# Side-chain swaps in a minibinder against a DUF3108 domain protein

The starting design was a 91-residue minibinder, modelled with its three strands and first helix against a DUF3108 domain-containing protein from Nitrospirota.

Starting design: SEVILILRLRAGDDNYILTVEVEDEDGDVYEYDVELTPEEMAELLRAFYIFFKENGIDLSAIGSDDLRIDNLSKEEVKEFFEEIEEELDKQ

Target: MHGCHYRGQRRCHGQGYTPMRMIFLVALFCSAAINAGAGEGTAPNSANNVRTINRAFAPGERLQYAVSWSRILDAGVASMEVRQEQAPDGKKALRIVSTARSTGLAGKIYPVMDTVESLMDAEEMYSLFYDVDQKHGRRRKKRTAIFDQTAHTARLTTDGVEETYEVPPRIQDPLSSLYYIRTLTDFTPGTPIIVDIHEKGKNWSVEVQVLGKEKIETPLGNFDTVKIKTFPKFEGVFMHKGEIFVWLTDDERRIPVMMKSTITIGSIVAVLTNMKTGEQVK

The predicted pose of the binder on its target:
């Protein structure tokens, strides 16, 4: 049967078809960072310089999401969870573990299996460690960043190659930045939140714009939310390679109930489908 | 940090072959084939049809570099999407 094809026959008649081409460009953003091209920046009003009290999340919190293309085609599932851990120096730390995997038809077309981890200092609410393990199609990419918040350095290992970079004090990683933003108290529209984030050997000053309040329907019910939007900067000019929107619950927990990343054609949308709240522990 | 996918679909006797061309964030280009059943191909095209309809994209523009189906006339492509629309209207 192989080597021939003809409509309506059980026998192959050779390679007698011409390729049908559908060409479209898809830019995929995972939960990892937005690149800003303004280069290195210590913003005078950066949120990183504000020490917060975490009333938003605790060990045992687990969030689960259904992921779709444009809310039309199911694309996968994602999760984020918080675990208690002890940092190497004996201080308390919170480990954030995020996974995303493609499923169904989307998973057959472009397999995705990503794991992202962040280790946050539980009092200072900044990053100590960031790990990415991305399996996209047949390619796997691994990178690790270790942050020394005393020396203000990032030691990156990318596919076995190690490099060291300077970072601003109290630097965040892409995943810790989301959790750090949850601990902030002022979500008044009109004044942007600026977060300094390190990823892939670059320090980014990321603008987070508060857009206002919105009600969001999910499989878990309706939520009152505050919508935020991120704006990457590039070489002193705003360069938008896609927008990221996050809807955080309008309460102290600031739970992300929906996340949307715009891409070349459509969007990738994650909607909360299950949650387990965390518990304060000793 | 951008990945670009280009999808090319070709018909076989009992299945469809989707060629996925990938340019990863490092600029490396590779491709692979995915075999789709008729049901899976219909699911894919239905998703694009719904997207185009919701975004006001005129299907008569099919044949651009962004969406081509080789060996099918413009009328045949239109008929296929009309069948999808009829199925959606039954829901």

Binder strand 1 formed backbone hydrogen bonds along target M20 to I23. Helix 1 covered the hydrophobic target residues W69, I72, L73, L105 and I109, and its E40 formed a salt bridge with target K108. The binder's acidic D24, E25 and D26 gathered around target K141.

All structures were predicted, and the binding outcomes were computed from their interfaces rather than measured. Each candidate carried swaps in the parent sequence, meaning the best binder up to that point.

## I6T

Binder I6, in strand 1, rested against target I23. According to the prediction, I6T made the binder no better or worse at holding the target, and it was not kept. T6 only grazed target P19, M20 and R21, and the shifted strand lost contact with target L25 and V26, suggesting that this packing was dispensable.

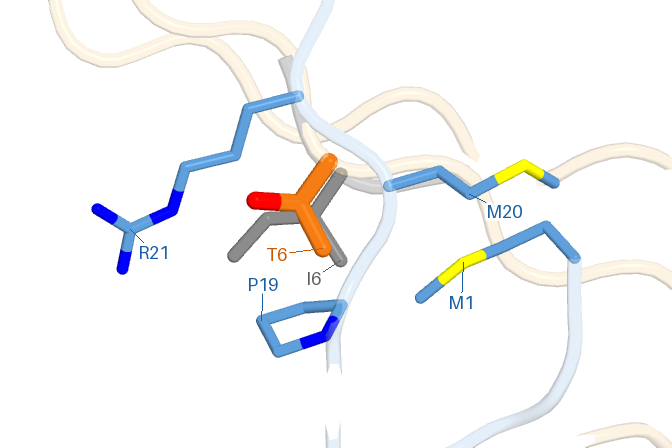
I6T near target P19, M20 and R21, with the old binder laid onto the new pose, the old side chain gray, the new one orange and target residues blue. These views use one predicted model apiece and draw its polar contacts as dashes; the description keeps to bonds found in a majority of the models.

## V3E, L5I, E82K and E85N

Binder V3, just before strand 1, touched target Y110, and L5 touched target V26 and Y110. E82 and E85, in helix 2, had no lasting contacts. With these swaps applied, contact with the target was expected to strengthen, and the candidate became the parent sequence.

E3 hydrogen-bonded to target Y110 and H136, while I5 lay against target F24 and Y110 in a shifted pose. Glutamate can accept hydrogen bonds that valine's side chain cannot, a plausible source of the gain, although no swap was tested alone.

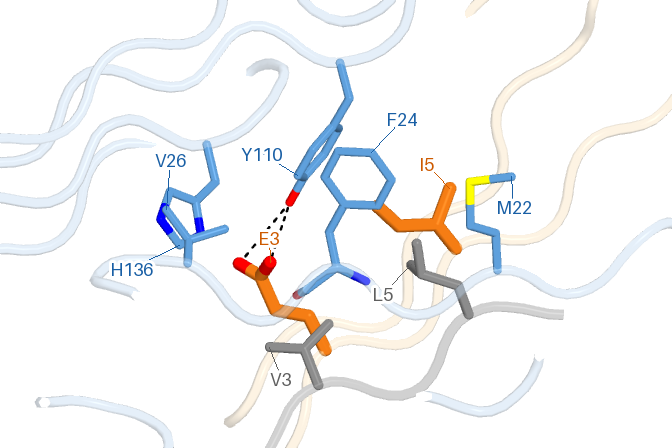
L5I and V3E with target F24, V26, Y110 and H136.

## I4V, Y32W, R68L and S73G

Binder I4 touched target I23, while Y32, in strand 3, hydrogen-bonded to the backbone of target I109 and leaned on G137 and R138. In a binder loop, R68 brushed target Y17 and P19, and S73 had no stable partner. In the model, these swaps probably impaired binding, so they were dropped.

W32 kept the hydrogen bond, V4 lost its contact, and the salt bridge from binder D26 to target K141 broke. Reduced strand packing or the rearranged acidic loop may have been responsible.

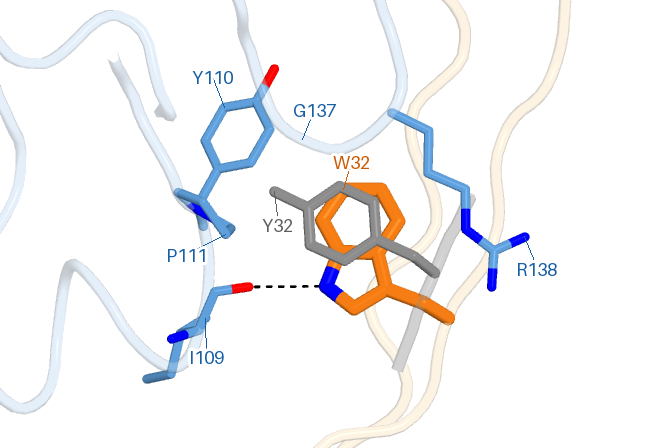
Y32W with target I109, Y110, G137 and R138.

## E3Q, D24S, F51L and R68E

Binder E3 bonded to target Y110 and H136, D24 paired with target K141, and R68 was peripheral. F51, in helix 1, spanned target W69, S70, I72, I265 and G266. According to the prediction, this variant bound far worse than the parent sequence, which was retained.

Q3 kept only the bond to target Y110, S24 lost the salt bridge, and L51 reached only target W69 and I72. The losses of negative charge and aromatic surface could both have contributed.

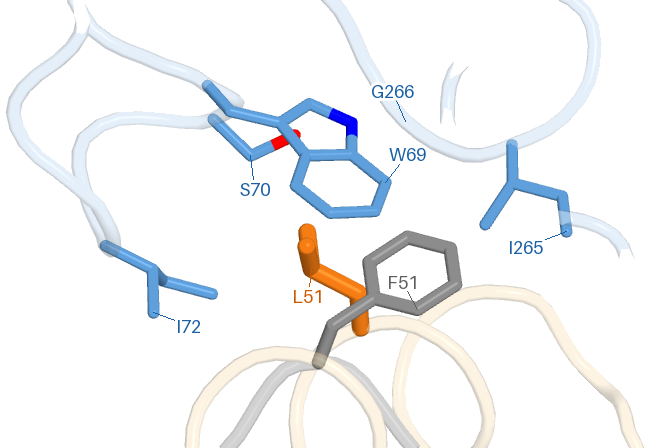
F51L with target W69, S70, I72, I265 and G266.

## I6T on the updated parent sequence

Binder I6 now lay against target R21. The I6T variant was predicted to leave the binder about as able to bind the target, and was set aside. T6 touched target P19 and R21. Threonine is beta-branched like isoleucine and suits a strand, which may explain its tolerance in both backgrounds.

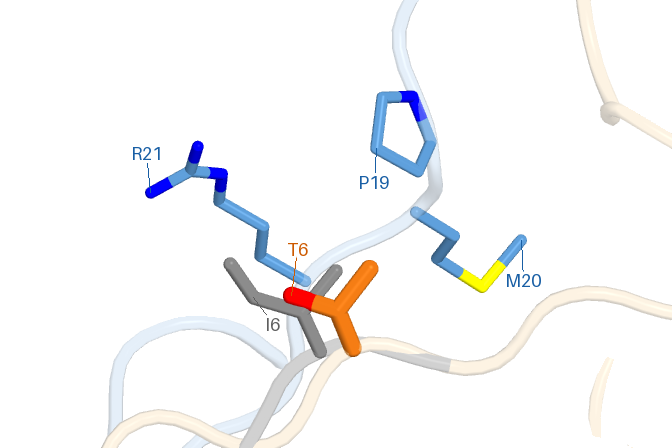
I6T with target P19, M20 and R21.

## D26N, E40K, E43D and S73D

Binder D26 and E40 formed salt bridges with target K141 and K108, respectively. E43 lay against target L73 and L105, and S73 made no regular contact. According to the prediction, these swaps made the binder far worse at holding the target, and they were discarded.

No reliable pose emerged, so the new contacts were unknown. Removing two acidic partners of target lysines, and placing a positive charge beside one of them, was a plausible cause.

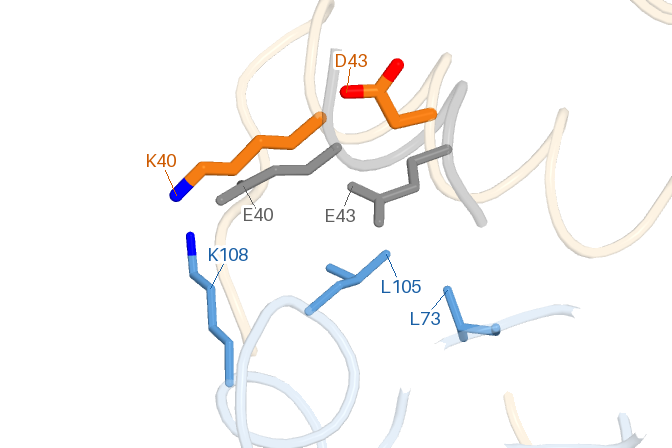
E40K and E43D near target L73, L105 and K108, with the variant laid onto the earlier design's pose.

## Y32W, A47M, R68N and N71Q

Binder Y32 and N71 bonded to the target backbone at I109 and G14, respectively. A47, in helix 1, touched target L73, and R68 skimmed target Y17 and P19. With these swaps applied, the hold on the target was expected to persist largely unchanged, and the parent sequence stood.

W32 again kept its hydrogen bond, and M47 extended across target W69, I72 and L73, while N68 and Q71 had no steady partners. Added packing may have offset the lost contacts.

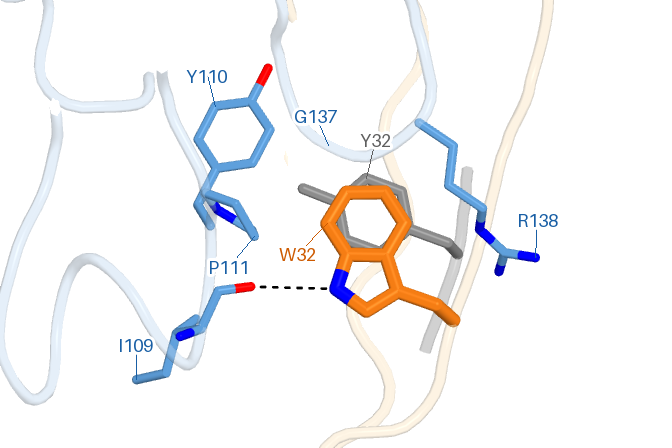
Y32W with target I109, Y110, P111 and G137.

## L18M, E35Q, L44F and K74Q

Binder L18, in strand 2, and L44, in helix 1, both touched target I109. E35 bonded through its backbone to target K108, and K74 grazed target R10. As modelled, the swaps probably made little difference to binding, and none was kept.

M18 and F44 still met target I109, which appeared to accept varied hydrophobic partners. Q35 preserved the backbone bond, which did not require an acidic side chain.

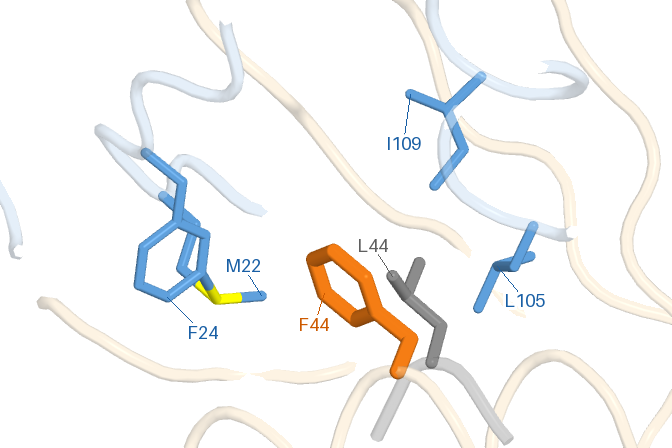
L44F with target M22, F24, L105 and I109.

## E25F, E40S, L44M and D70N

Binder E25 formed salt bridges with target R143 and K200, and E40 with target K108. L44 touched target I109, and loop residue D70 brushed target H13 and Y17. The variant was predicted to bind far worse than the parent sequence and was rejected.

F25, S40 and M44 made only glancing contacts, and binder D24 also lost target K141. Neither phenylalanine nor serine can form a salt bridge, so lost charge pairing at two sites likely contributed.

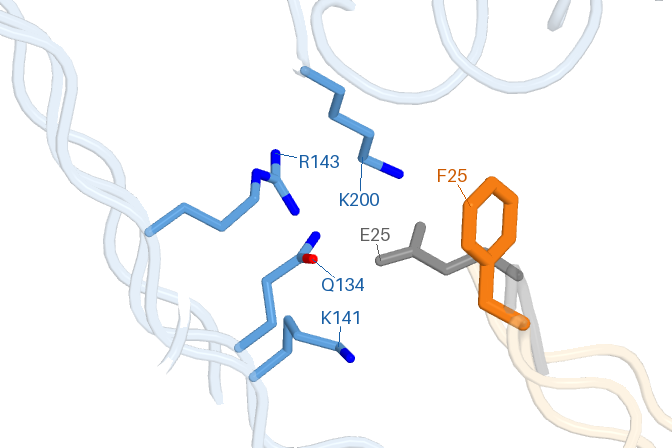
E25F with target Q134, K141, R143 and K200.

## R8F

Binder R8, in strand 1, lay against target Y17. R8F was predicted to leave the binder just about as able to bind, and was not carried forward. F8 also met target Y17, suggesting that this contact needed surface more than charge. In the shifted pose, binder E2 took over E3's hydrogen bonds to target Y110 and H136.

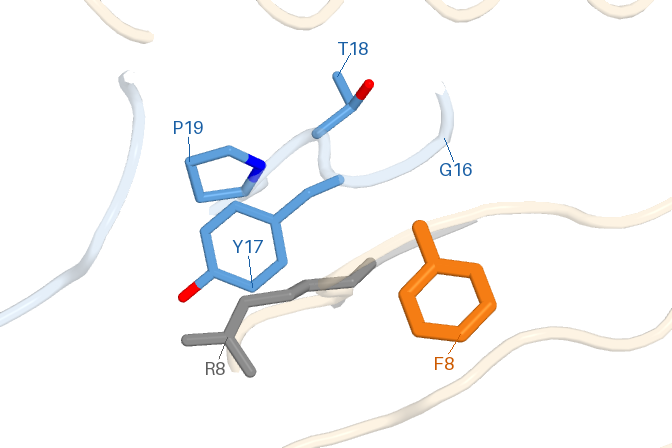
R8F with target G16, Y17, T18 and P19.

## I6Q, E35Q, A47W and R68H

Binder I6 touched target R21, the E35 backbone bonded to target K108, A47 met target L73, and R68 sat at the interface's edge. According to the prediction, these swaps made the binder far worse at holding the target, and they were dropped.

The binder adopted a different pose, with W47 against target L73, L105 and A106 and Q6 disengaged. A rigid tryptophan may not have fitted where flexible methionine had, although I6Q could also have weakened the strand.

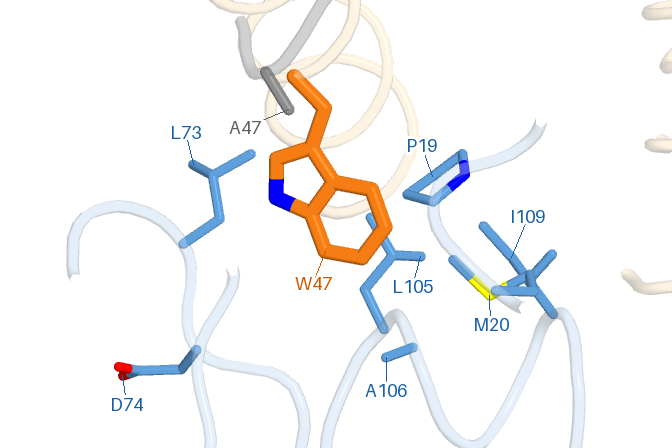
A47W near target L73, L105 and A106, with the old binder laid onto the new pose.

## I4T

Binder I4, at the start of strand 1, rested on target I23. With I4T applied, contact with the target was expected to strengthen, and this candidate became the parent sequence.

T4 still touched target I23, so its own contacts did not explain the gain. The pose shifted, bringing binder F81 onto target M20 and binder L88 and Q91 onto target I265, which suggested an indirect benefit through helix 2 and the chain's end.

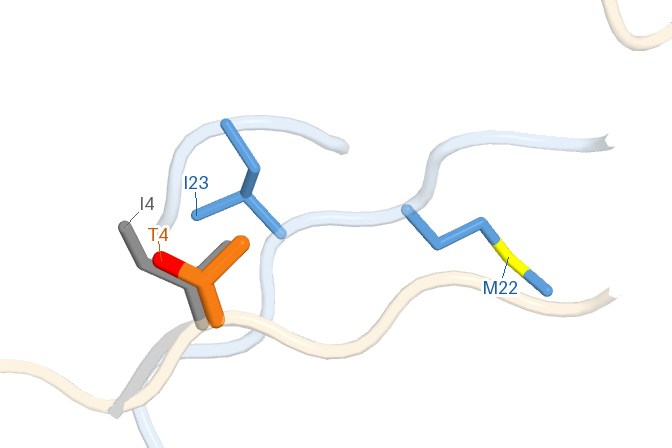
I4T with target M22 and I23.

## I50R

Binder I50, in helix 1, touched target I72. In the model, I50R probably made no real difference to binding, and it was not kept. R50 maintained the contact, presumably through the aliphatic part of its side chain.

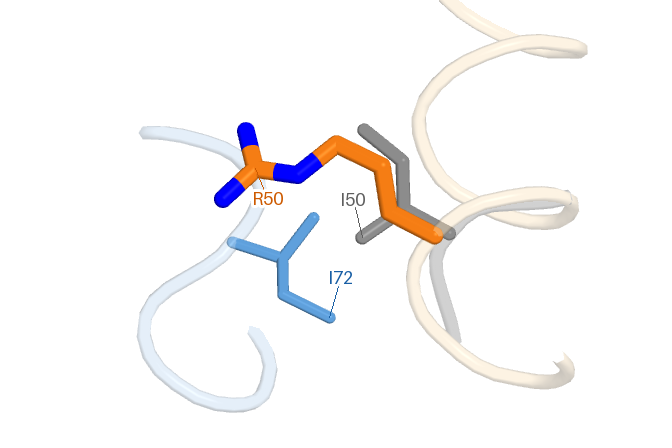
I50R with target I72.

## K78Q

Binder K78, in helix 2, lightly brushed target G16 and T18. According to the prediction, the K78Q variant bound much like the parent sequence, which was retained. Q78 made no lasting contact, consistent with a position that contributed little.

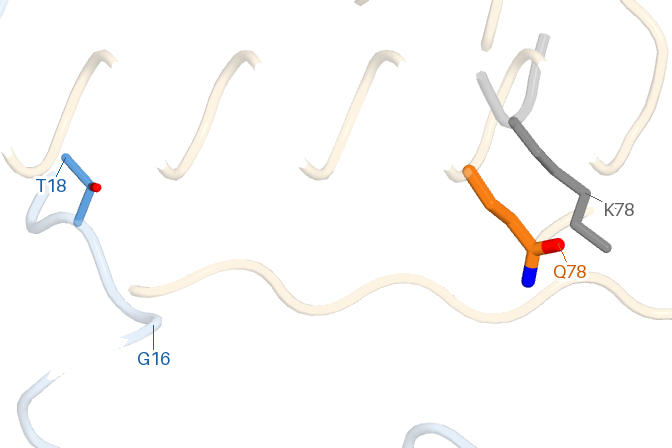
K78Q with target G16 and T18.

## L7I, D26A, E40L and L88K

Binder L7 paired with the backbone of target M20 and touched M22. D26 and E40 formed salt bridges with target K141 and K108, and binder L88 nestled among target M20, M22 and I265. This variant was predicted to leave the binder far less able to bind, and was discarded.

I7 preserved its contacts, whereas A26 and K88 disengaged, and L40 kept its packing without the salt bridge. Lost charge pairs and a lysine introduced at a hydrophobic patch were both likely costs.

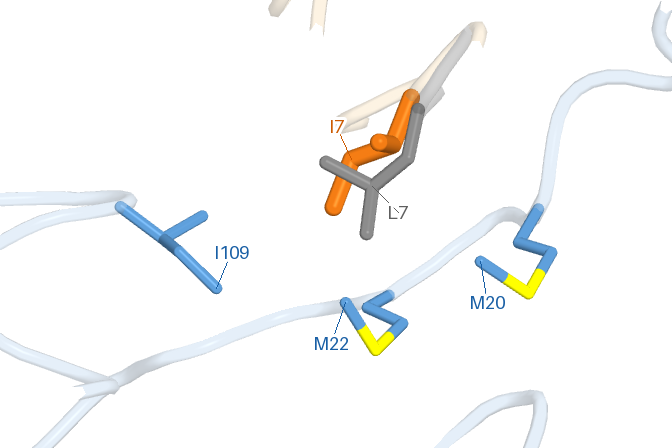
L7I with target M20, M22 and I109.

## L9F, E43Q, E54K and F81W

Binder L9 paired with the backbone of target T18, and F81 covered target T18 and M20. In helix 1, E43 touched target L73 and L105, and E54 grazed target I72. According to the prediction, these swaps made the binder worse at holding the target, and none was kept.

F9 and W81 lost their contacts, Q43 retained only target L105, and K54 remained marginal. The larger rings may have fitted poorly around target T18, although their effects were not isolated.

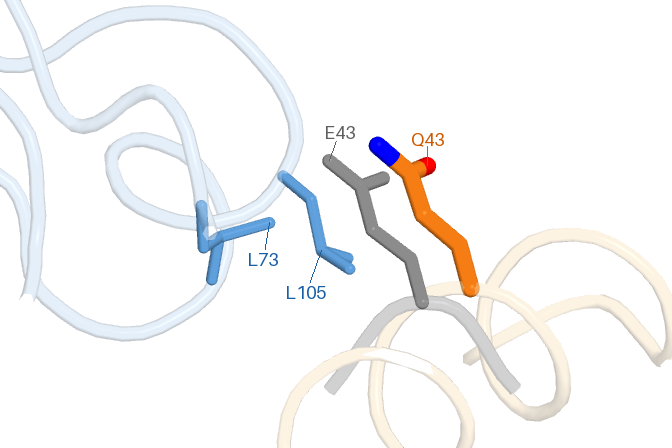
E43Q with target L73 and L105.

## The design with V3E, I4T, L5I, E82K and E85N

The best design carried these five swaps. It was predicted to bind better than the starting design, and its interface was modelled with confidence.

Final design: SEETIILRLRAGDDNYILTVEVEDEDGDVYEYDVELTPEEMAELLRAFYIFFKENGIDLSAIGSDDLRIDNLSKEEVKEFFKEINEELDKQ

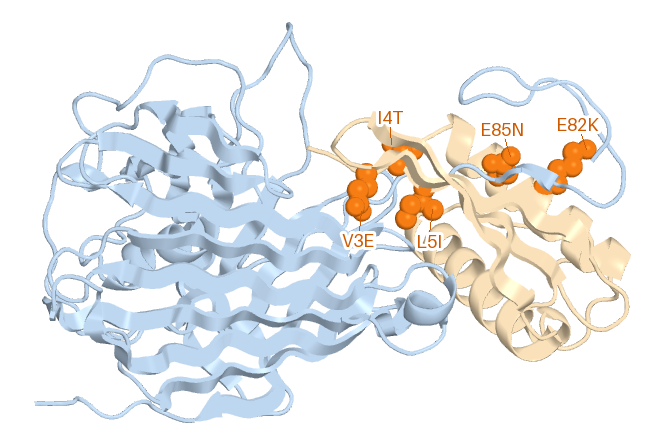
The whole final complex, with the target pale blue, the binder pale orange and side chains that differ from the start as orange spheres.

## What the predictions favor against this target

The predictions favored acidic binder residues opposite the target's basic ones: D24 and D26 at target K141, E25 at target R143 and K200, and E40 at target K108. Every candidate that replaced one of these acids fared far worse, though always alongside other swaps. A hydrogen-bonding glutamate near target Y110 and H136, binder E3, belonged to one of the favored sets of swaps.

Strand 1 was best modelled pairing with the backbone of target T18, M20 and M22, with threonine preferred at binder position 4. Hydrophobic binder side chains carried much of the rest: F48 and F51 at target W69, L18 and L44 at target I109, and F81 and L88 at target M20. The aromatic binder residues Y30 and Y32 added hydrogen bonds to the target backbone. Binder positions 6, 8, 50 and 78 each tolerated a single swap.

On the less certain evidence of combined swaps, the predictions argued against neutralizing or reversing the salt-bridging acids, shrinking binder F51, placing a charge at binder position 88, or introducing larger aromatic rings at binder positions 9, 47 and 81.